User: How can a nanobody grip a patch of helices and loops where hydrophobic side chains lie among charged groups and exposed backbone? The target is an ABM domain-containing protein from Streptomycetaceae.

Target: MIVRVWEAPVVPGLMGEFCAMMAADVVPPIRQVDGCLGAELLCSTDPQEPRVLLVSRWRDEAALRGYAGPMWRVRPVWAEQELRYLLRAPRVSHFTPQG

Starting nanobody: QVQLVETGGGLVQPGGSLRLSCTASGFTFIDAAMNWVRQAPGKGLEWLSGITGRRGFIYYADSVKGRFTISRDNAKNTLYLQMNSLQPDDTAVYFCAKERSGGFFGGGGFNSFDYWGQGTQVTVSS

Expert: It has to cover the greasy surface while giving polar groups partners. All structures and effects here are computed predictions, and none is confirmed by experiment. Numbering runs sequentially along each chain, with no antibody scheme. Every substitution is in the binder, and each step is compared with the reference, the best design so far.

User: Does G102E/F105Y make it bind better?

Expert: Yes, predicted binding goes up, and this becomes the reference. In CDR3, position 102 has no steady contact before or after. F105 has none either, whereas Y105 rests against target V26, W78, A79 and E82, hydrogen bonding to E82 and the A79 backbone. That suggests the tyrosine contributes, though this step cannot separate the substitutions.

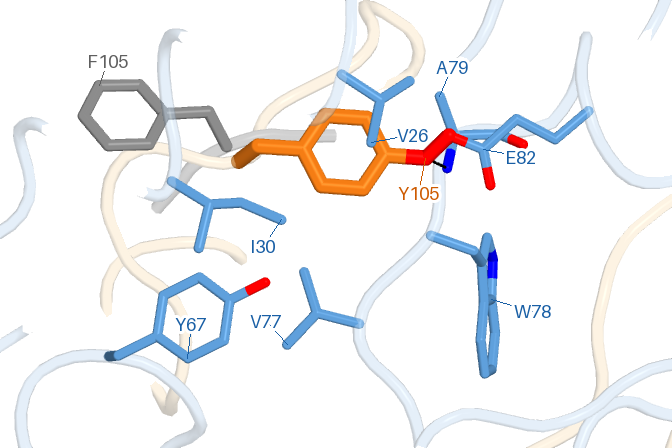
F105Y, with the old side chain gray, the new one orange, and target residues including V26, A79 and E82 blue. These views use one predicted model apiece and draw its polar contacts as dashes; the text goes by what most predictions agree on, which may be fewer bonds.

User: Would R54S be preferred over the reference?

Expert: No, the reference is predicted to bind better. In CDR2, R54 only grazes target E80, while serine hydrogen bonds to it. However, binder R55 loses its bond to the target L83 backbone, and framework W47 leaves target V74. These losses may outweigh the gain.

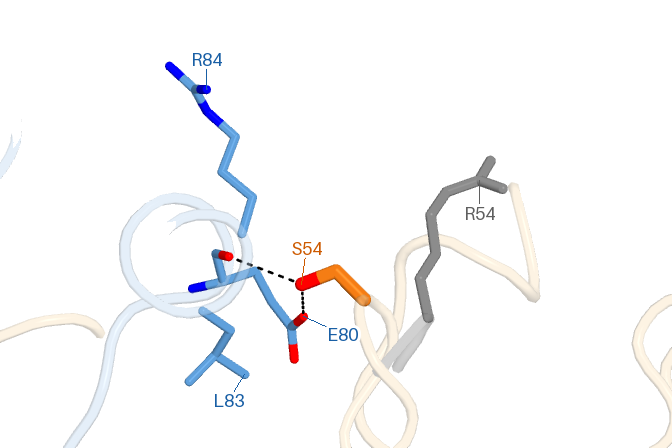
R54S beside target E80, L83 and R84.

User: What would you expect from F57E?

Expert: Probably much weaker binding. F57 in CDR2 lies against target L83, R88, A89 and P90, and the glutamate variant cannot be placed reliably. A carboxylate presumably suits this largely nonpolar contact poorly.

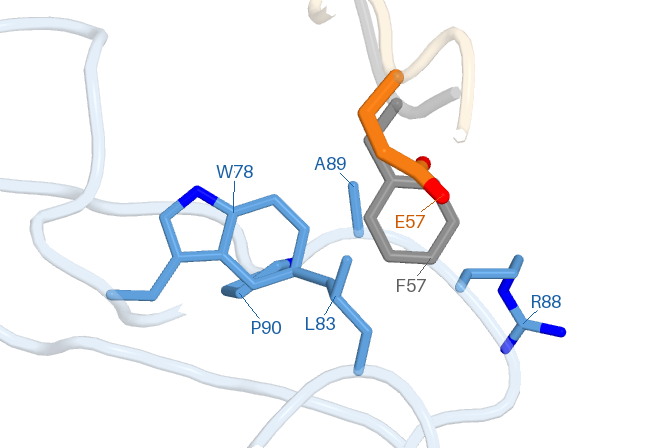
F57E near target L83, R88, A89 and P90.

User: Does T52F improve binding?

Expert: No, modelled binding is worse. T52 in CDR2 touches target W78 and L83, while phenylalanine meets R75 and W78. Binder G53 loses its backbone hydrogen bond to target E80, and binder W47 and R55 lose some packing, suggesting that the ring displaces its neighbours.

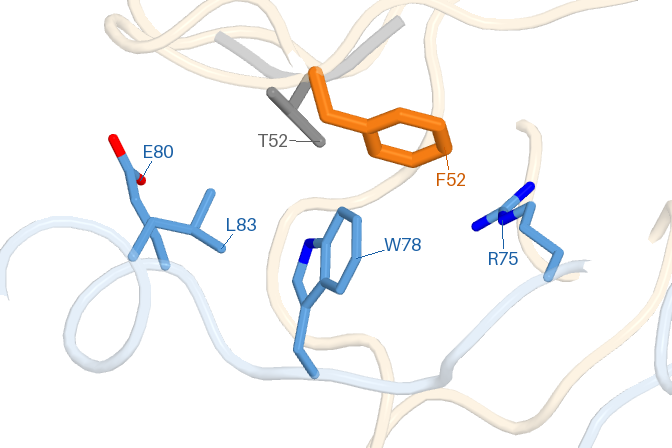
T52F among target R75, W78, E80 and L83.

User: Would G103A/G109I beat the reference?

Expert: No, the reference is expected to bind far better. In CDR3, G103 brushes target A79, and G109 skims target A68 through M71. The variant has no dependable binding position. Both substitutions add bulk and restrict the backbone, so neither can be singled out.

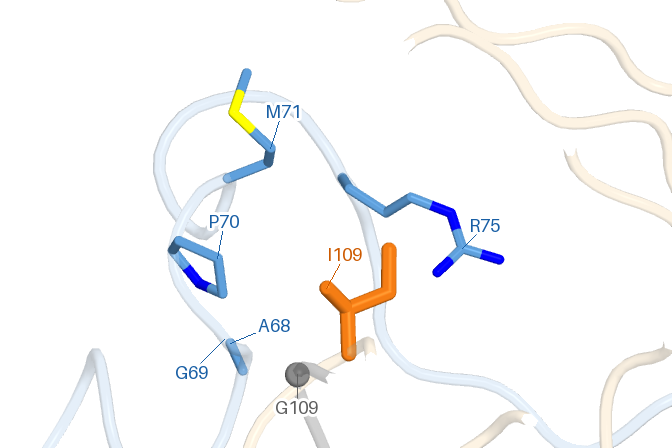
G109I beside target A68, G69, P70 and M71.

User: What should G109L alone do?

Expert: Probably weaken binding greatly. Glycine's light contact with that same target stretch gives way to an uncertain complex. The binder loop may need glycine's small size or backbone freedom here.

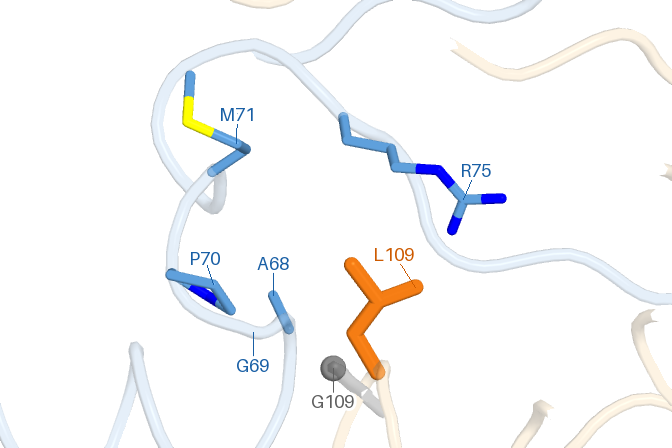
G109L near target A68, P70 and M71.

User: Does Y105D help?

Expert: No, predicted binding falls sharply. Tyrosine offers both packing and hydrogen bonds, while the aspartate variant finds no convincing fit. A negative charge near target E82 and hydrophobic V26 is plausibly unfavorable.

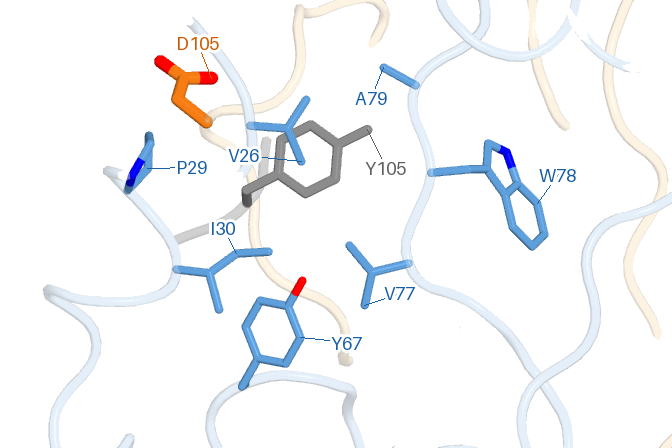
Y105D with target V26, V77, W78 and A79.

User: Would reverting with Y105F be preferable?

Expert: No, the reference has better computed binding. Phenylalanine still contacts target V26, W78 and E82 and adds I30 and V77, but the hydrogen bonds to A79 and E82 disappear. With binder E102 unchanged, this isolates a benefit from the hydroxyl on the ring.

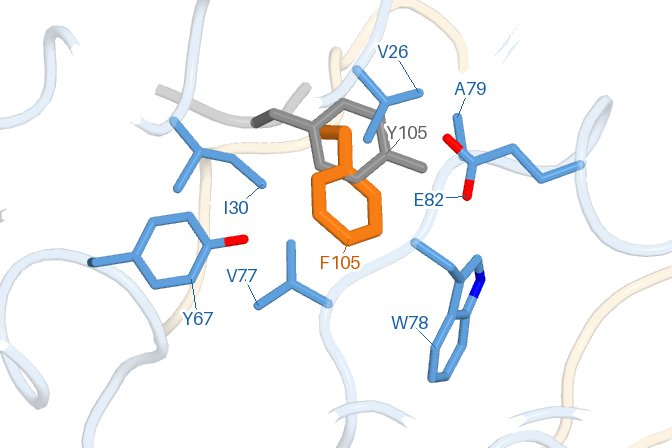
Y105F among target V26, I30, A79 and E82.

User: What do you expect of F57W?

Expert: Probably stronger binding, so W57 joins the reference. The larger ring keeps target L83, R88, A89 and P90 and also reaches L86, while binder F110 picks up target M71. Broader nonpolar coverage may explain the gain.

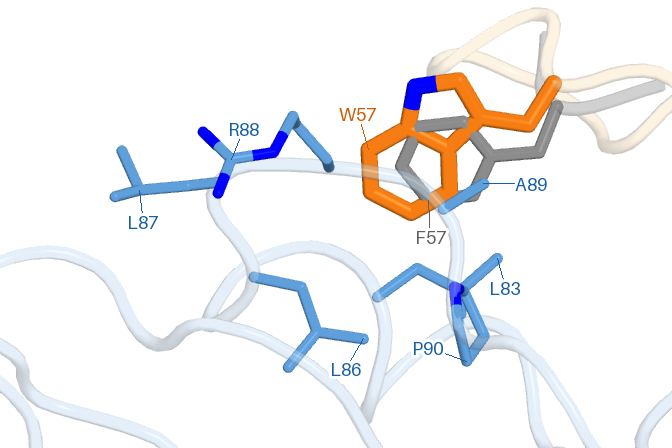
F57W beside target L83, L86, R88 and P90.

User: Does T52V/G109M bind better?

Expert: No, it is predicted to bind far worse. The reference has T52 against target W78 and L83, and G109 close to target Y67, A68, G69 and M71, but the variant's placement is unresolved. The earlier G109L result makes methionine the suspect, although valine's effect is unknown.

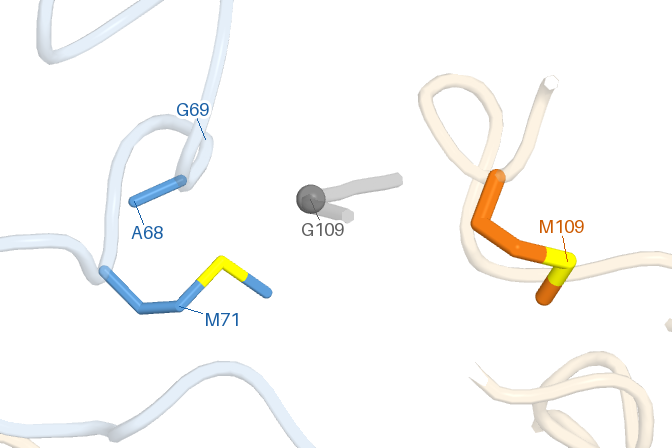
G109M, overlaid on the earlier design's pose, near target A68, G69 and M71.

User: Would G109L be preferred now that W57 is present?

Expert: No, the reference again binds far better in the prediction. Replacing the lightly touching glycine still leaves no reliable arrangement, so the change in CDR2 does not rescue leucine.

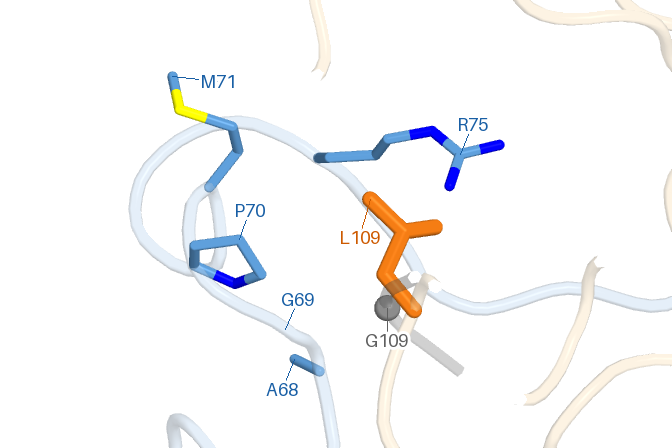
G109L alongside target G69, P70, M71 and R75.

User: How would T52S affect binding?

Expert: It probably strengthens it, and S52 is carried forward. Serine keeps target W78 and gives up L83, while binder S101 gains a backbone-to-backbone hydrogen bond with target E80. Dropping the methyl group may let nearby loops settle more comfortably.

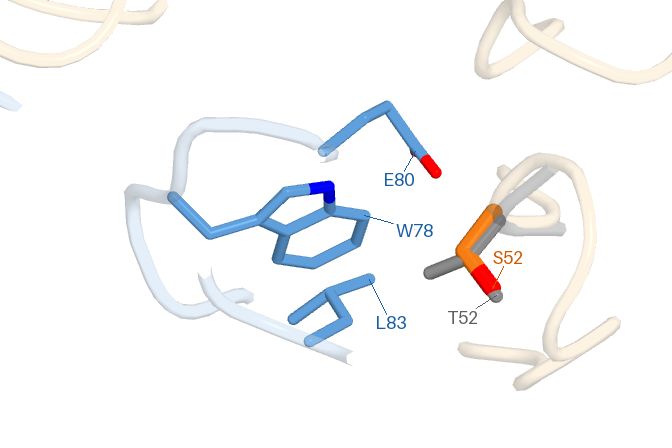
T52S with target W78, E80 and L83.

User: Does going back with W57F help?

Expert: No, predicted binding stays about the same, and W57 remains. The contact with target L86 goes, as does the bond from binder S101 to target E80. Neither seems essential, and the contacts do not explain why tryptophan's earlier advantage fades.

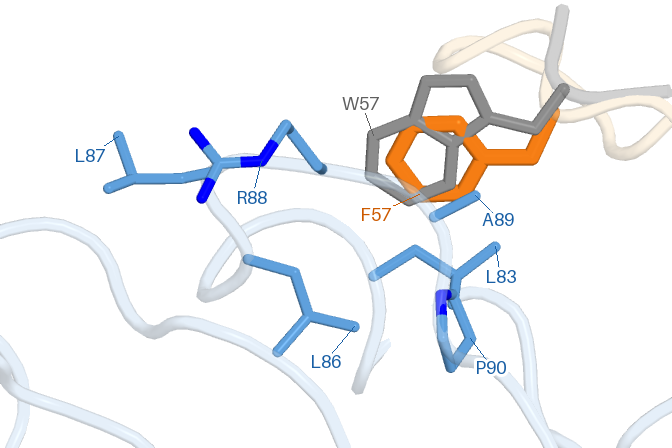
W57F near target L83, L86 and P90.

User: Would W57G be favored over the reference?

Expert: No, modelled binding strongly favors the reference. Glycine removes the ring spanning target L83, L86 and R88 through P90, and no trustworthy complex emerges. Having an aromatic ring here appears to matter more than which one.

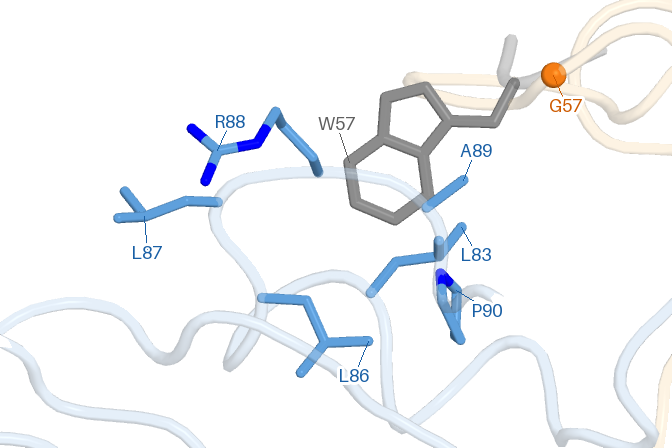
W57G beside target L83, L86, R88 and P90.

User: What would F110L do?

Expert: Probably weaken binding substantially. F110 in CDR3 covers target P70 and M71, while leucine retains only P70. Binder G109 gains a backbone bond with target Y67, but binder S101 loses its bond with target E80. Leucine may be too small to cover this loop.

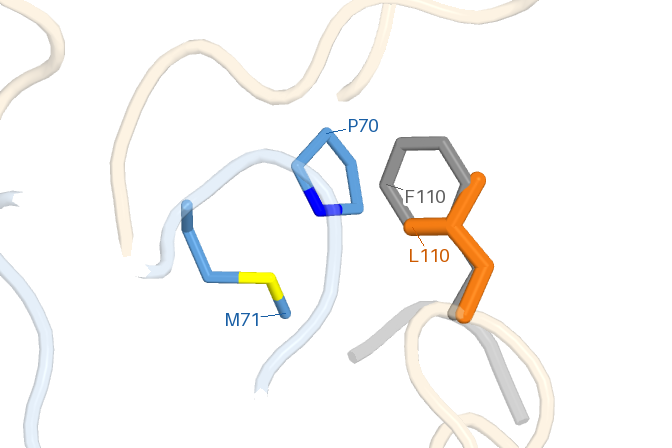
F110L against target P70 and M71.

User: Does Y59H strengthen binding?

Expert: No, computed binding is far worse. Y59 in CDR2 lies along target R75, P76 and W78 and hydrogen bonds to the P90 backbone. With histidine the placement is uncertain, perhaps because the shorter, more polar side chain cannot do both jobs.

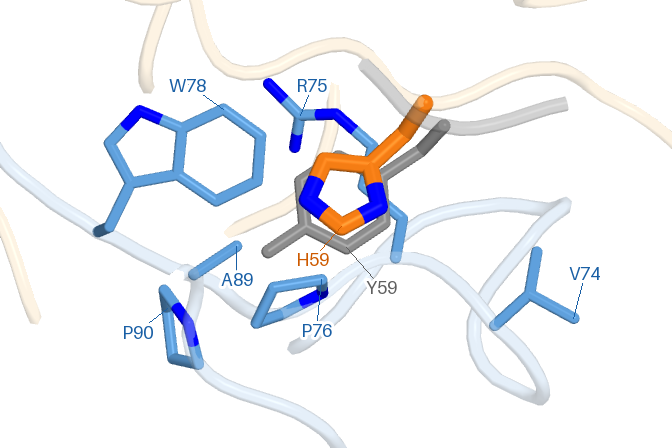
Y59H among target R75, P76, W78 and P90.

User: Would Y105S be preferred?

Expert: Yes, it is predicted to bind better and becomes the reference. Y105 here contacts target V26, P29, A79 and E82, whereas serine merely brushes V77, W78 and A79. Meanwhile, binder G103 gains a backbone hydrogen bond to target Q81, and binder F104 reaches target M21 and D25. A small neutral residue may permit a different loop arrangement, with neighbours compensating for the lost tyrosine.

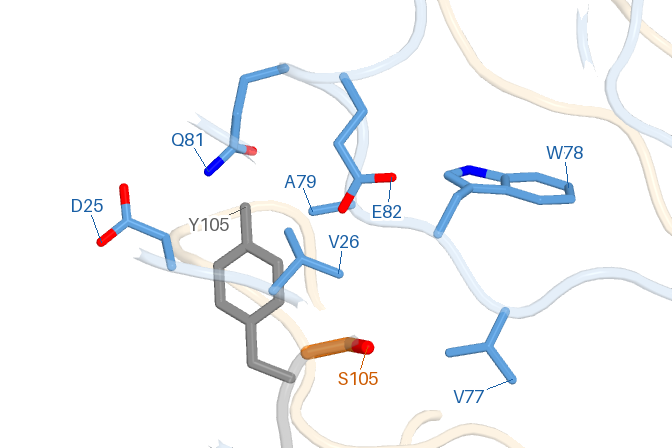
Y105S near target V26, W78, A79 and E82.

User: What change in binding would G103Y bring, if any?

Expert: Probably none to speak of, so G103 stays. Tyrosine trades the bond to target Q81 for packing against V26 and P29. Binder S101 engages target E80 again, but binder F104 loses target M21, D25 and V26. Gains and losses seem to cancel.

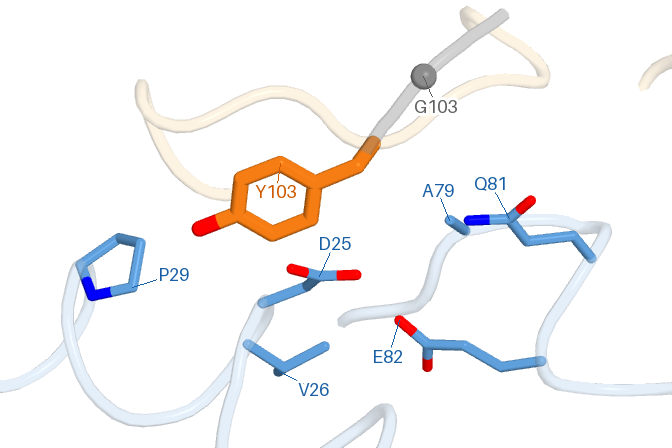
G103Y with target V26, P29 and Q81.

User: Which design is best overall, and what does this target want?

Expert: The best carries T52S/F57W/G102E/F105S and is predicted to bind far better than the start, with a confidently modelled interface.

Final nanobody: QVQLVETGGGLVQPGGSLRLSCTASGFTFIDAAMNWVRQAPGKGLEWLSGISGRRGWIYYADSVKGRFTISRDNAKNTLYLQMNSLQPDDTAVYFCAKERSEGFSGGGGFNSFDYWGQGTQVTVSS

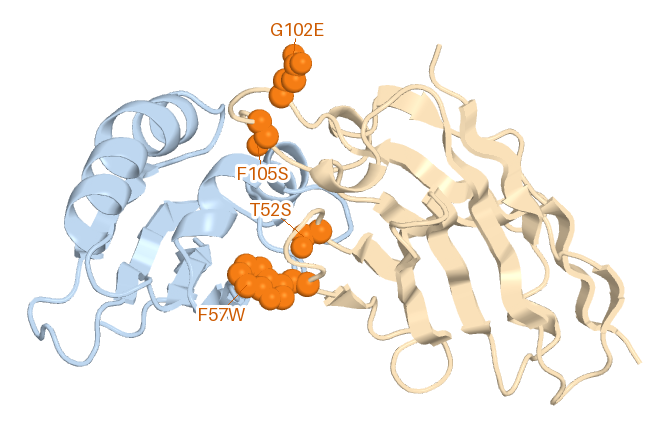
The final complex, with the target pale blue, the binder pale orange and side chains differing from the start as orange spheres.

The predictions favor aromatic side chains over the target's nonpolar patches: tryptophan or phenylalanine at binder 57 against target L83 and P90, tyrosine at 59 along target P76 and W78, and phenylalanine at 110 over target P70 and M71. Binder W47, F104 and F113 add packing, though no step varies them.

Polar contacts complete the modelled interface. Binder E99 forms a salt bridge with target R75, binder R55 bonds to the target L83 and L86 backbone, and the backbones of binder G53, G103 and G108 meet target E80, Q81 and Y67, respectively.

Elsewhere in the binder, the predictions favor small residues: serine at 52, glycine at 109, and serine at 105, where tyrosine is the next choice. Arginine is preferred to serine at 54, and E102 has no demonstrated benefit of its own. They argue against acidic residues at 57 or 105, bulk at 52 or 109, stripping the ring from 57 or 110, and histidine at 59.